The binder covers a largely helical surface of nucleoside 2-deoxyribosyltransferase from Actinomycetota, where alanines and leucines form a nonpolar patch among lysine, glutamate and glutamine side chains. The binder is a nanobody of 120 residues, numbered sequentially along its chain rather than by an antibody scheme. All structures and binding outcomes here are computed, not measured.

Target sequence: MARPTPQRRRRHDPREGMEPMTTRTSRPRAYVAGPLFDEGERWFIEKVDALVAAAGFDTFLPHRDNPPKDEFNVRQIFENDKRGIDECDVVVANLNGITTDDGTAWELGYAYATGKYLIGLHTDWRMRFQHEVVNLMLECSLHRMVRSLEELQVALAEWTAKRPG

Starting binder sequence: EVQLVESGGGVVQPGGSLRLSCAASGFTFSDFFMYWYRQAAGIERELIASILPSGNIVYVDSVKGRFTISRDNSENTMYLQMNSLRAEDTGLYYCAALDLYPDDPPDLYWGQGTLVTVSS

Folding the sequences together gives this model.
């Protein structure tokens, strides 16, 4: 079935220049984790980021929100990513692959230790029918594991509905 | 080109009803995540309801039981039926659409907004 091919067009985003936040309604923050090594991984994680943003979150997306990596800024990128996790309420992590990306696994471990809500997204059909989909340390640390972008939207909405405040 | 046009806003008494429409053009509706947001003066825009490509629907607690989202894929139109309206429902109501299948990076498309005023 043919899908629309939208122009690469930035509509004015009315969220820019919004009125000051209320005491109750500051937007929750999400850290969007996943491998960024190839074009497909970057395209997929950008879809994940867009969906999380549409669900009402301010998002941190490492390849968007860091300067381009060079030989001098590795420490800065690490510290910026770590701060992104520190400031978030929810981590959404792409767990696809034969094994989970080691940067993503570290970020989940750190986020678990610092009390963040963890949602794992696994859409990879290679492991779909196996008993252990993701390493037990990662799987058991998650608050939710979702298998599609629609399930992710539902999980985010359920978290938002239960948020104190 | 993707376009969203809201309509149906207006002035209504508390306890009244309004039906908002969001007409979409330039794409096939069933591939998109569709949303209603609202923005009251001095408040950040908030997501209030969504309808997913599968037909699954999500509401925030403040509108559950009073608002109903629906869509008509043959007319490329999404609706928000608002019942039992309260003063705090006053604001600009926006529809939005998220395309997860673009050739380019995904983008959230916005309508221009339609004003709902609930006043006695």
């Amino acid at each position: 079935m043919a899908r629309p091919t939208p122009q690469r067009r930035r509509r004015h985003d009315p969220r820019e220049g919004m009125e000051p936040m209320t005491t109750r309604t500051s937007r929750p923050r999400a850290y969007v984790a996943g491998p960024l090594f190839d074009e497909g991984e970057r395209w997929f994680i950008e879809k994940v980021d867009a969906l999380v943003a549409a669900a009402g979150f301010d998002t941190f997306l490492p390849h968007r929100d860091n300067p381009p990596k060079d030989e001098f800024n590795v420490r800065q990128i690490f510290e910026n990513d770590k701060r992104g996790i520190d400031e978030c309420d929810v981590v959404v992590a792409n767990l696809n692959g034969i094994t989970t990306d080691d940067g993503t696994a570290w970020e989940l471990g750190y986020a678990y230790a610092t009390g963040k809500y963890l949602i794992g997204l696994h859409t990879d059909w290679r492991m779909r029918f196996q008993h252990e989909v993701v390493n037990l340390m990662l799987e058991c640390s998650l608050h939710r594991m979702v298998r599609s972008l629609e399930e992710l939207q539902v999980a985010l909405a359920e978290w938002t509905a239960k948020r104190p405040g | 080109e993707v376009q969203l046009v809201e309509s149906g806003g207006g002035v209504v008494q508390p306890g009244g009803s309004l039906r908002l429409s969001c007409a979409a053009s330039g794409f096939t509706f069933s591939d998109f995540f569709m949303y209603w947001y609202r923005q009251a003066a001095g408040i950040e825009r908030e997501l209030i309801a969504s309808i997913l490509p599968s037909g699954n629907i999500v509401y925030v607690d403040s509108v559950k039981g009073r608002f109903t989202i629906s869509r008509d894929n043959s007319e490329n139109t999404m609706y928000l039926q608002m019942n039992s309206l309260r003063a705090e429902d006053t604001g600009l109501y926006y529809c939005a659409a998220l395309d997860l299948y673009p050739d380019d990076p995904p983008d959230l498309y916005w309508g221009q907004g339609t004003l709902v005023t609930v006043s006695s």

In the first mutant, two CDR2 residues change: Asn56 to Arg and Val58 to Leu. In the starting design, Asn56 only grazes target Glu150, and Val58 rests on target Ala157. Predicted affinity goes up. The binder repositions, with Arg56 against target Val154 and Leu58 against target Gln153. Binder Ser50 gains a hydrogen bond to that glutamine, while binder Glu44 approaches the like charge of target Asp58. The longer side chains may reach the helix more easily, though neither edit can be credited alone. Both are carried forward as the current lead.

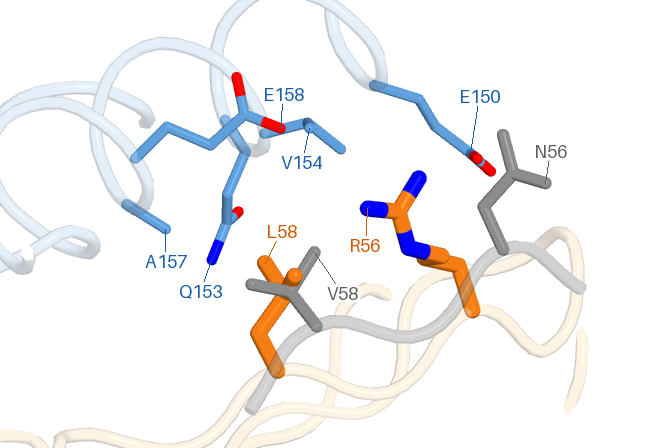
Asn56 to Arg and Val58 to Leu, with old side chains in gray, new ones in orange, and target Glu150, Gln153, Val154, Ala157 and Glu158 in blue. The close-ups each come from a single predicted structure, whose polar contacts are dashed; the text counts only contacts that most of the models share.

The next mutant combines Tyr35 to Phe in CDR1 with Leu100 to Arg in CDR3. Tyr35 touches target Ala54 and hydrogen-bonds to target Gln153. Leu100 lies against target Lys47 and Leu149, with a backbone hydrogen bond to the lysine. The pair seems strongly unfavorable to predicted binding. The binder cannot be placed reliably, so no new contacts can be assigned. Replacing a nonpolar contact with a positive charge beside a lysine is a plausible cause, but the edits are not separated. Neither is kept.

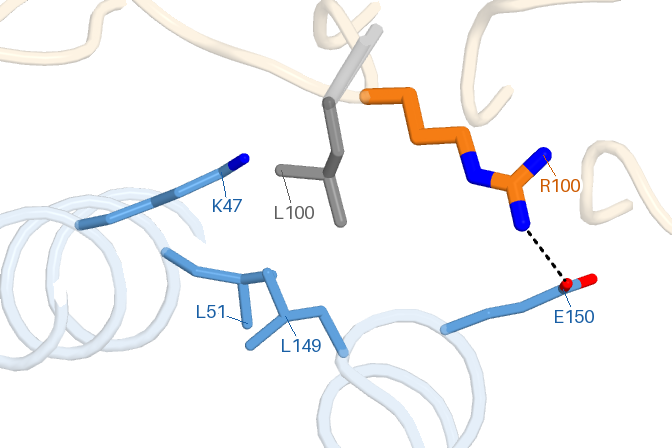
Leu100 to Arg, with target Lys47, Leu51, Leu149 and Glu150.

Ser50 to Thr alters a CDR2 residue that hydrogen-bonds to target Gln153. Modelled target engagement is reduced relative to the current lead. Thr50 touches the glutamine without bonding to it, and as the binder moves, its Phe33 and Tyr35 stop packing there. Binder Arg45 also loses a backbone hydrogen bond to target Arg27. The added methyl group probably crowds a tight site, and serine stays.

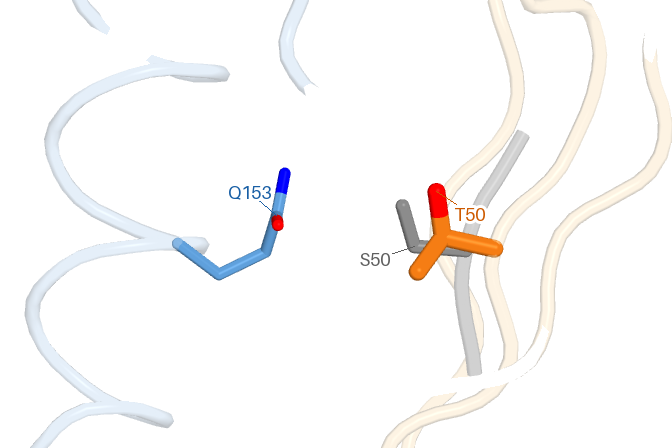
Ser50 to Thr, with target Gln153.

Leu52 to Phe in CDR2 is paired with Leu98 to Ile in CDR3. Leu52 contacts target Glu150 and Gln153, and Leu98 covers target Ala50 and Leu51. Computed affinity is on par with the current lead. Phe52 keeps the same partners, whereas Ile98 meets target Lys47 in a shifted pose that lacks the hydrogen bonds from binder Arg45 and Ser50. These nonpolar exchanges appear tolerable together, but they are not adopted.

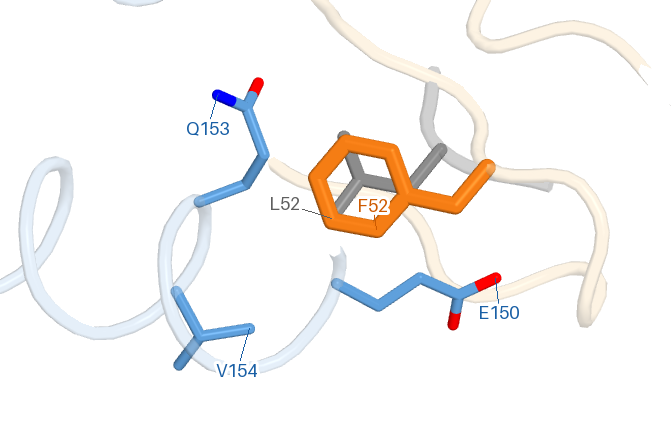
Leu52 to Phe, with target Glu150, Gln153 and Val154.

Phe29 to Val shrinks a CDR1 residue that has no persistent contact with the target. The resulting interface is predicted to bind better. Val29 has no stable contact either, but the binder settles differently: its Glu44 leaves target Arg27 and Asp58, and its Arg45 gives up the backbone bond to Arg27. Direct contacts do not explain the gain, which may reflect altered loop packing or less repulsion between the two acids. Val29 enters the current lead.

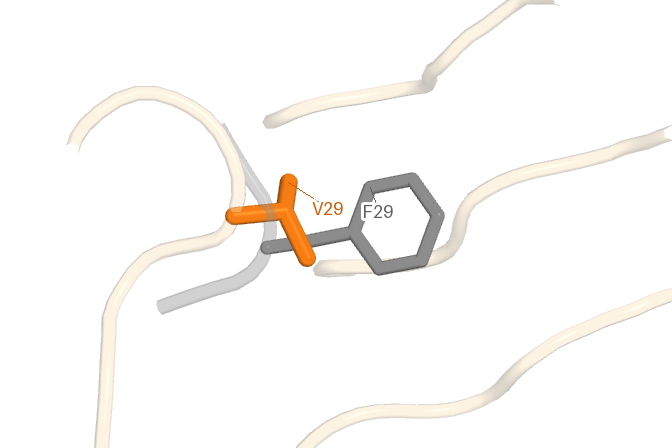
Phe29 to Val, with no target residue near enough to draw.

Phe32 to Val makes the same exchange at another CDR1 position without a lasting target contact. Should it be adopted, the target is expected to be held about equally tightly. The pose changes, yet Val32 also finds no regular partner, suggesting that the interface does not need this ring. The current lead retains Phe32.

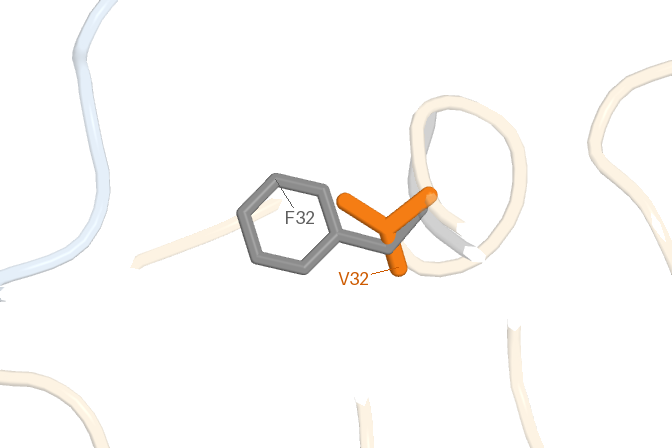
Phe32 to Val, with the old binder overlaid on the new pose and no target residue near enough to draw.

Tyr35 to Phe now accompanies Pro102 to Ile in CDR3. Tyr35 contacts target Ala54 and Gln153, hydrogen-bonding to the latter, while Pro102 sits against target Trp43 and makes a backbone hydrogen bond to it. Predicted affinity is essentially flat. Phe35 keeps only Ala54, Ile102 has no stable partner, and binder Ser50 loses its bond to Gln153. In the adjusted pose, binder Glu44 returns to target Arg27 and binder Asp104 nears the like-charged target Glu46. The tyrosine hydroxyl appears dispensable here, unless the second edit offsets its loss. Both edits are set aside.

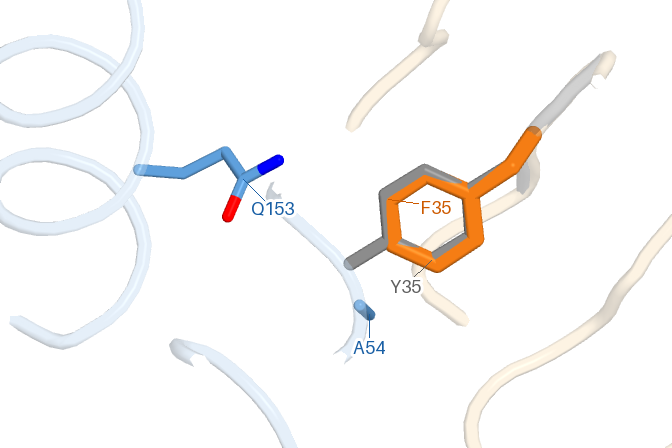
Tyr35 to Phe, with target Ala54 and Gln153 and the old binder overlaid on the new pose.

Two CDR3 edits follow, Pro102 to Ser and Asp107 to Lys. Pro102 engages target Trp43 as before, and Asp107 touches target Pro6. Placed in the current lead, the pair appears favorable to predicted binding. Ser102 forms a backbone hydrogen bond to target Lys47, while Lys107 has no regular contact. As the pose shifts, binder Asp103 gains a backbone bond to target Trp43, binder Leu100 reaches target Leu51, and binder Glu44 meets target Arg27. Binder Phe33 and Leu52 withdraw from target Gln153. Removing the proline may free the loop to fit the helix, although the charge reversal could also contribute. Both edits are carried forward.

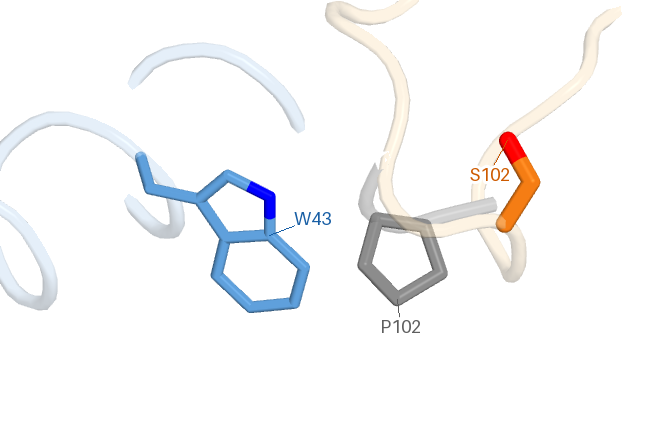
Pro102 to Ser, with target Trp43.

Asp99 to Glu lengthens a CDR3 acid that only brushes target Lys47. Modelled engagement is comparable to that of the current lead. Glu99 makes no lasting contact, so the extra reach apparently yields no salt bridge to the lysine. Asp99 stays.

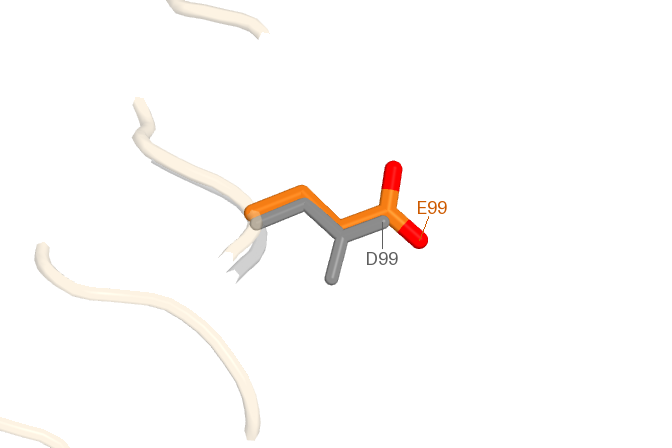
Asp99 to Glu, with no target residue near enough to draw.

Asp104 to Gly removes the side chain of a CDR3 residue that has a backbone hydrogen bond to target Lys47. In silico, affinity is about level with the current lead. Gly104 only skims target Trp43, and the backbone bonds from binder Ser102 and Asp103 disappear as well. The contacts do not explain this tolerance, although such bonds may add little when water can replace them. The edit is not kept.

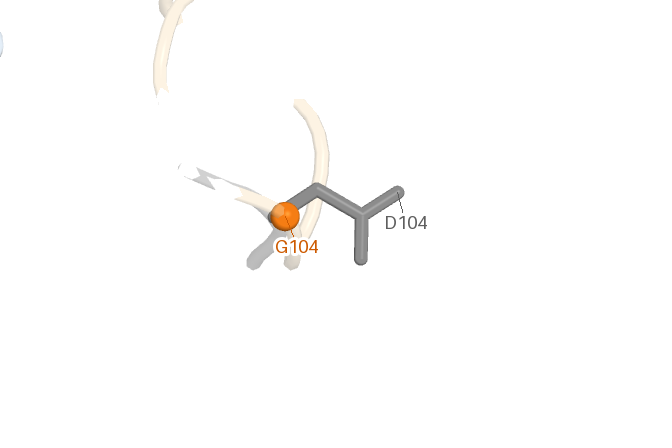
Asp104 to Gly, with no target residue near enough to draw.

Arg56 to Tyr replaces the CDR2 side chain lying on target Val154. This interface is predicted to bind much as the current lead does. Tyr56 covers the same valine, which suggests that the arginine contributes through packing more than through charge. The current lead is unchanged.

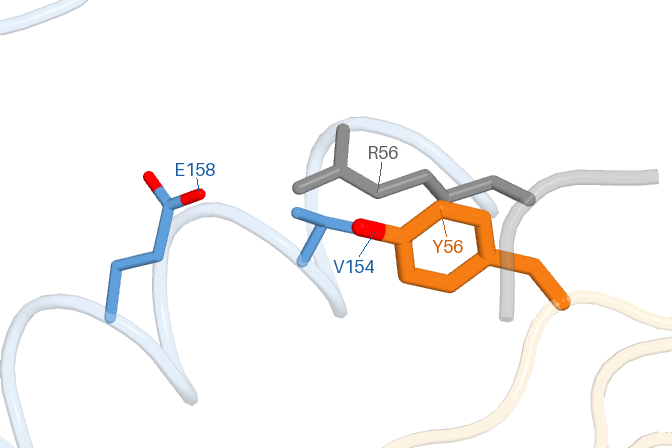
Arg56 to Tyr, with target Val154 and Glu158.

Pro106 to Val alters a CDR3 residue nestled against target Glu46, Lys47 and Ala50. With this edit in place, the expected grip on the target is about the same. Val106 preserves those contacts, so a compact nonpolar side chain seems sufficient without the proline ring. Pro106 is retained.

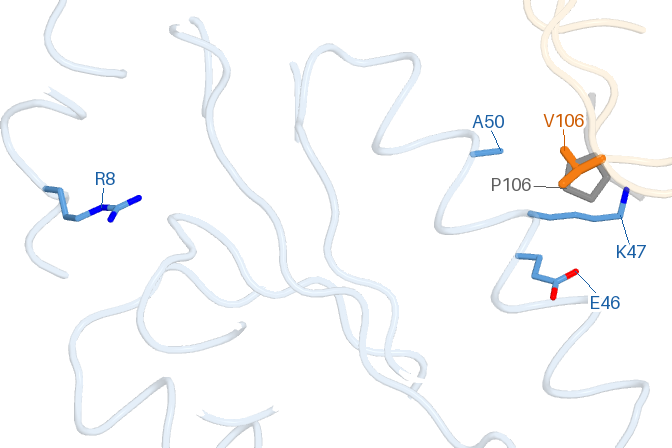
Pro106 to Val, with target Arg8, Glu46, Lys47 and Ala50.

Arg56 to Phe puts a wholly nonpolar side chain where the arginine meets target Val154. Predicted affinity holds roughly steady. Phe56 also rests on the valine, supporting the inference that this contact needs carbon surface but neither a charge nor a hydroxyl. Arg56 remains.

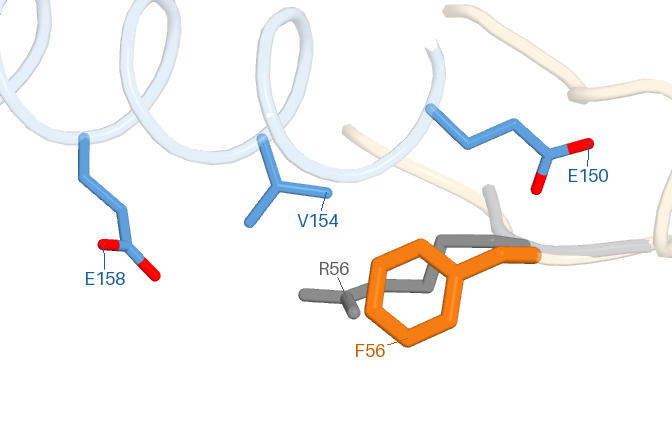
Arg56 to Phe, with target Glu150, Val154 and Glu158.

Another mutant joins Tyr35 to Phe with Leu52 to Lys. In the current lead, Tyr35 touches target Ala54 and hydrogen-bonds to target Gln153, and Leu52 leans on target Glu150. The combination seems highly unfavorable to predicted binding. Phe35 retains only Ala54, while Lys52 touches Glu150 and hydrogen-bonds to Gln153. The binder shifts, parting its Leu47 from target Ala55 and its Arg56 from target Val154. Because Phe35 is tolerated alongside Ile102, suspicion falls on the cost of partly burying a charged lysine, though the edits may act together. Both are dropped.

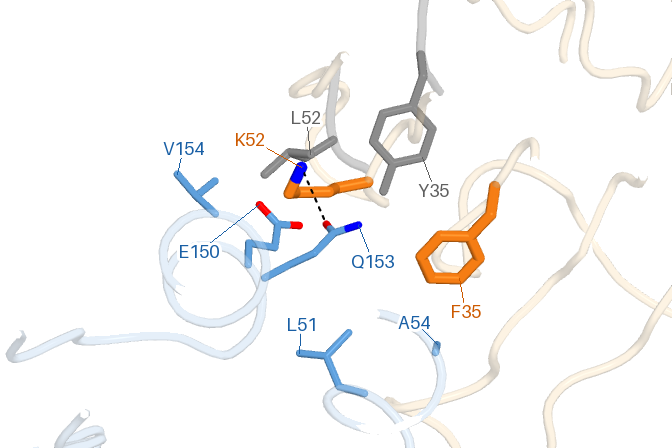
Leu52 to Lys and Tyr35 to Phe, with target Leu51, Ala54, Glu150, Gln153 and Val154.

Leu58 to Asn is tested with Asp99 to Glu. Leu58 spans target Gln153 and Val154, whereas Asp99 has only a glancing contact with target Lys47. Modelled engagement falls relative to the current lead. Asn58 touches target Ala157 instead, and Glu99 has no stable partner. Binder Leu52 regains contact with Gln153, but binder Ser50 loses its hydrogen bond there. Since Asp99 to Glu alone changes little, the likely cause is the polar asparagine failing to replace the packing of leucine. Neither edit is kept.

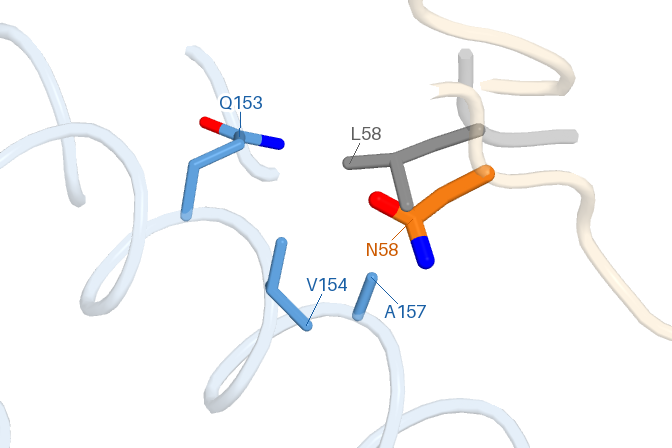
Leu58 to Asn, with target Gln153, Val154 and Ala157.

The best design in the series carries Phe29 to Val, Asn56 to Arg, Val58 to Leu, Pro102 to Ser and Asp107 to Lys. It ranks far above the starting design in predicted binding, and its interface is modelled with confidence.

Final binder sequence: EVQLVESGGGVVQPGGSLRLSCAASGFTVSDFFMYWYRQAAGIERELIASILPSGRILYVDSVKGRFTISRDNSENTMYLQMNSLRAEDTGLYYCAALDLYSDDPPKLYWGQGTLVTVSS

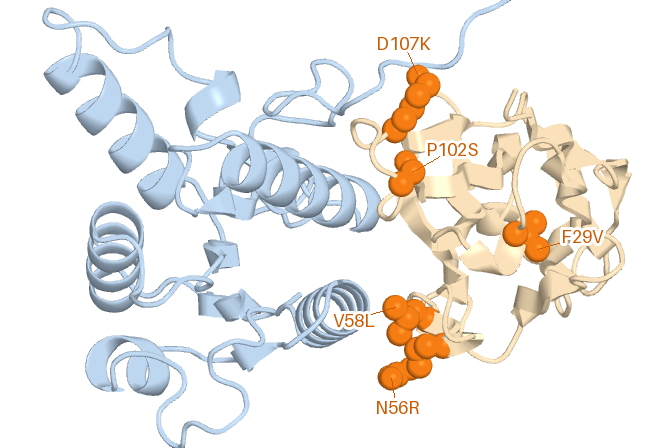
The whole final complex, with the target in pale blue, the binder in pale orange and side chains that differ from the start as orange spheres.

Against this target, the predictions favor nonpolar coverage of the helical surface, supported by hydrogen bonds. On one side, binder Leu98, Leu100 and a compact proline or valine at 106 cover the region around target Lys47, Ala50 and Leu51. Binder Leu47 rests on target Ala55, while an aromatic ring at binder position 35 and a hydrogen bond from binder Tyr37 engage target Ala54. On the other side, binder Phe33, Leu52, Pro53 and the hydrogen-bonding Ser54 gather around target Glu150. Target Gln153 and Val154 are best served by a small serine at binder position 50, leucine at 58 and a large side chain at 56, where arginine, tyrosine and phenylalanine fare alike. The predictions also favor valine at 29, despite its lack of contact, and Ser102 together with Lys107. They disfavor threonine at 50 and a short polar residue at 58. Positive charges at 52 and 100 also look best avoided, although each is tested only alongside Tyr35 to Phe.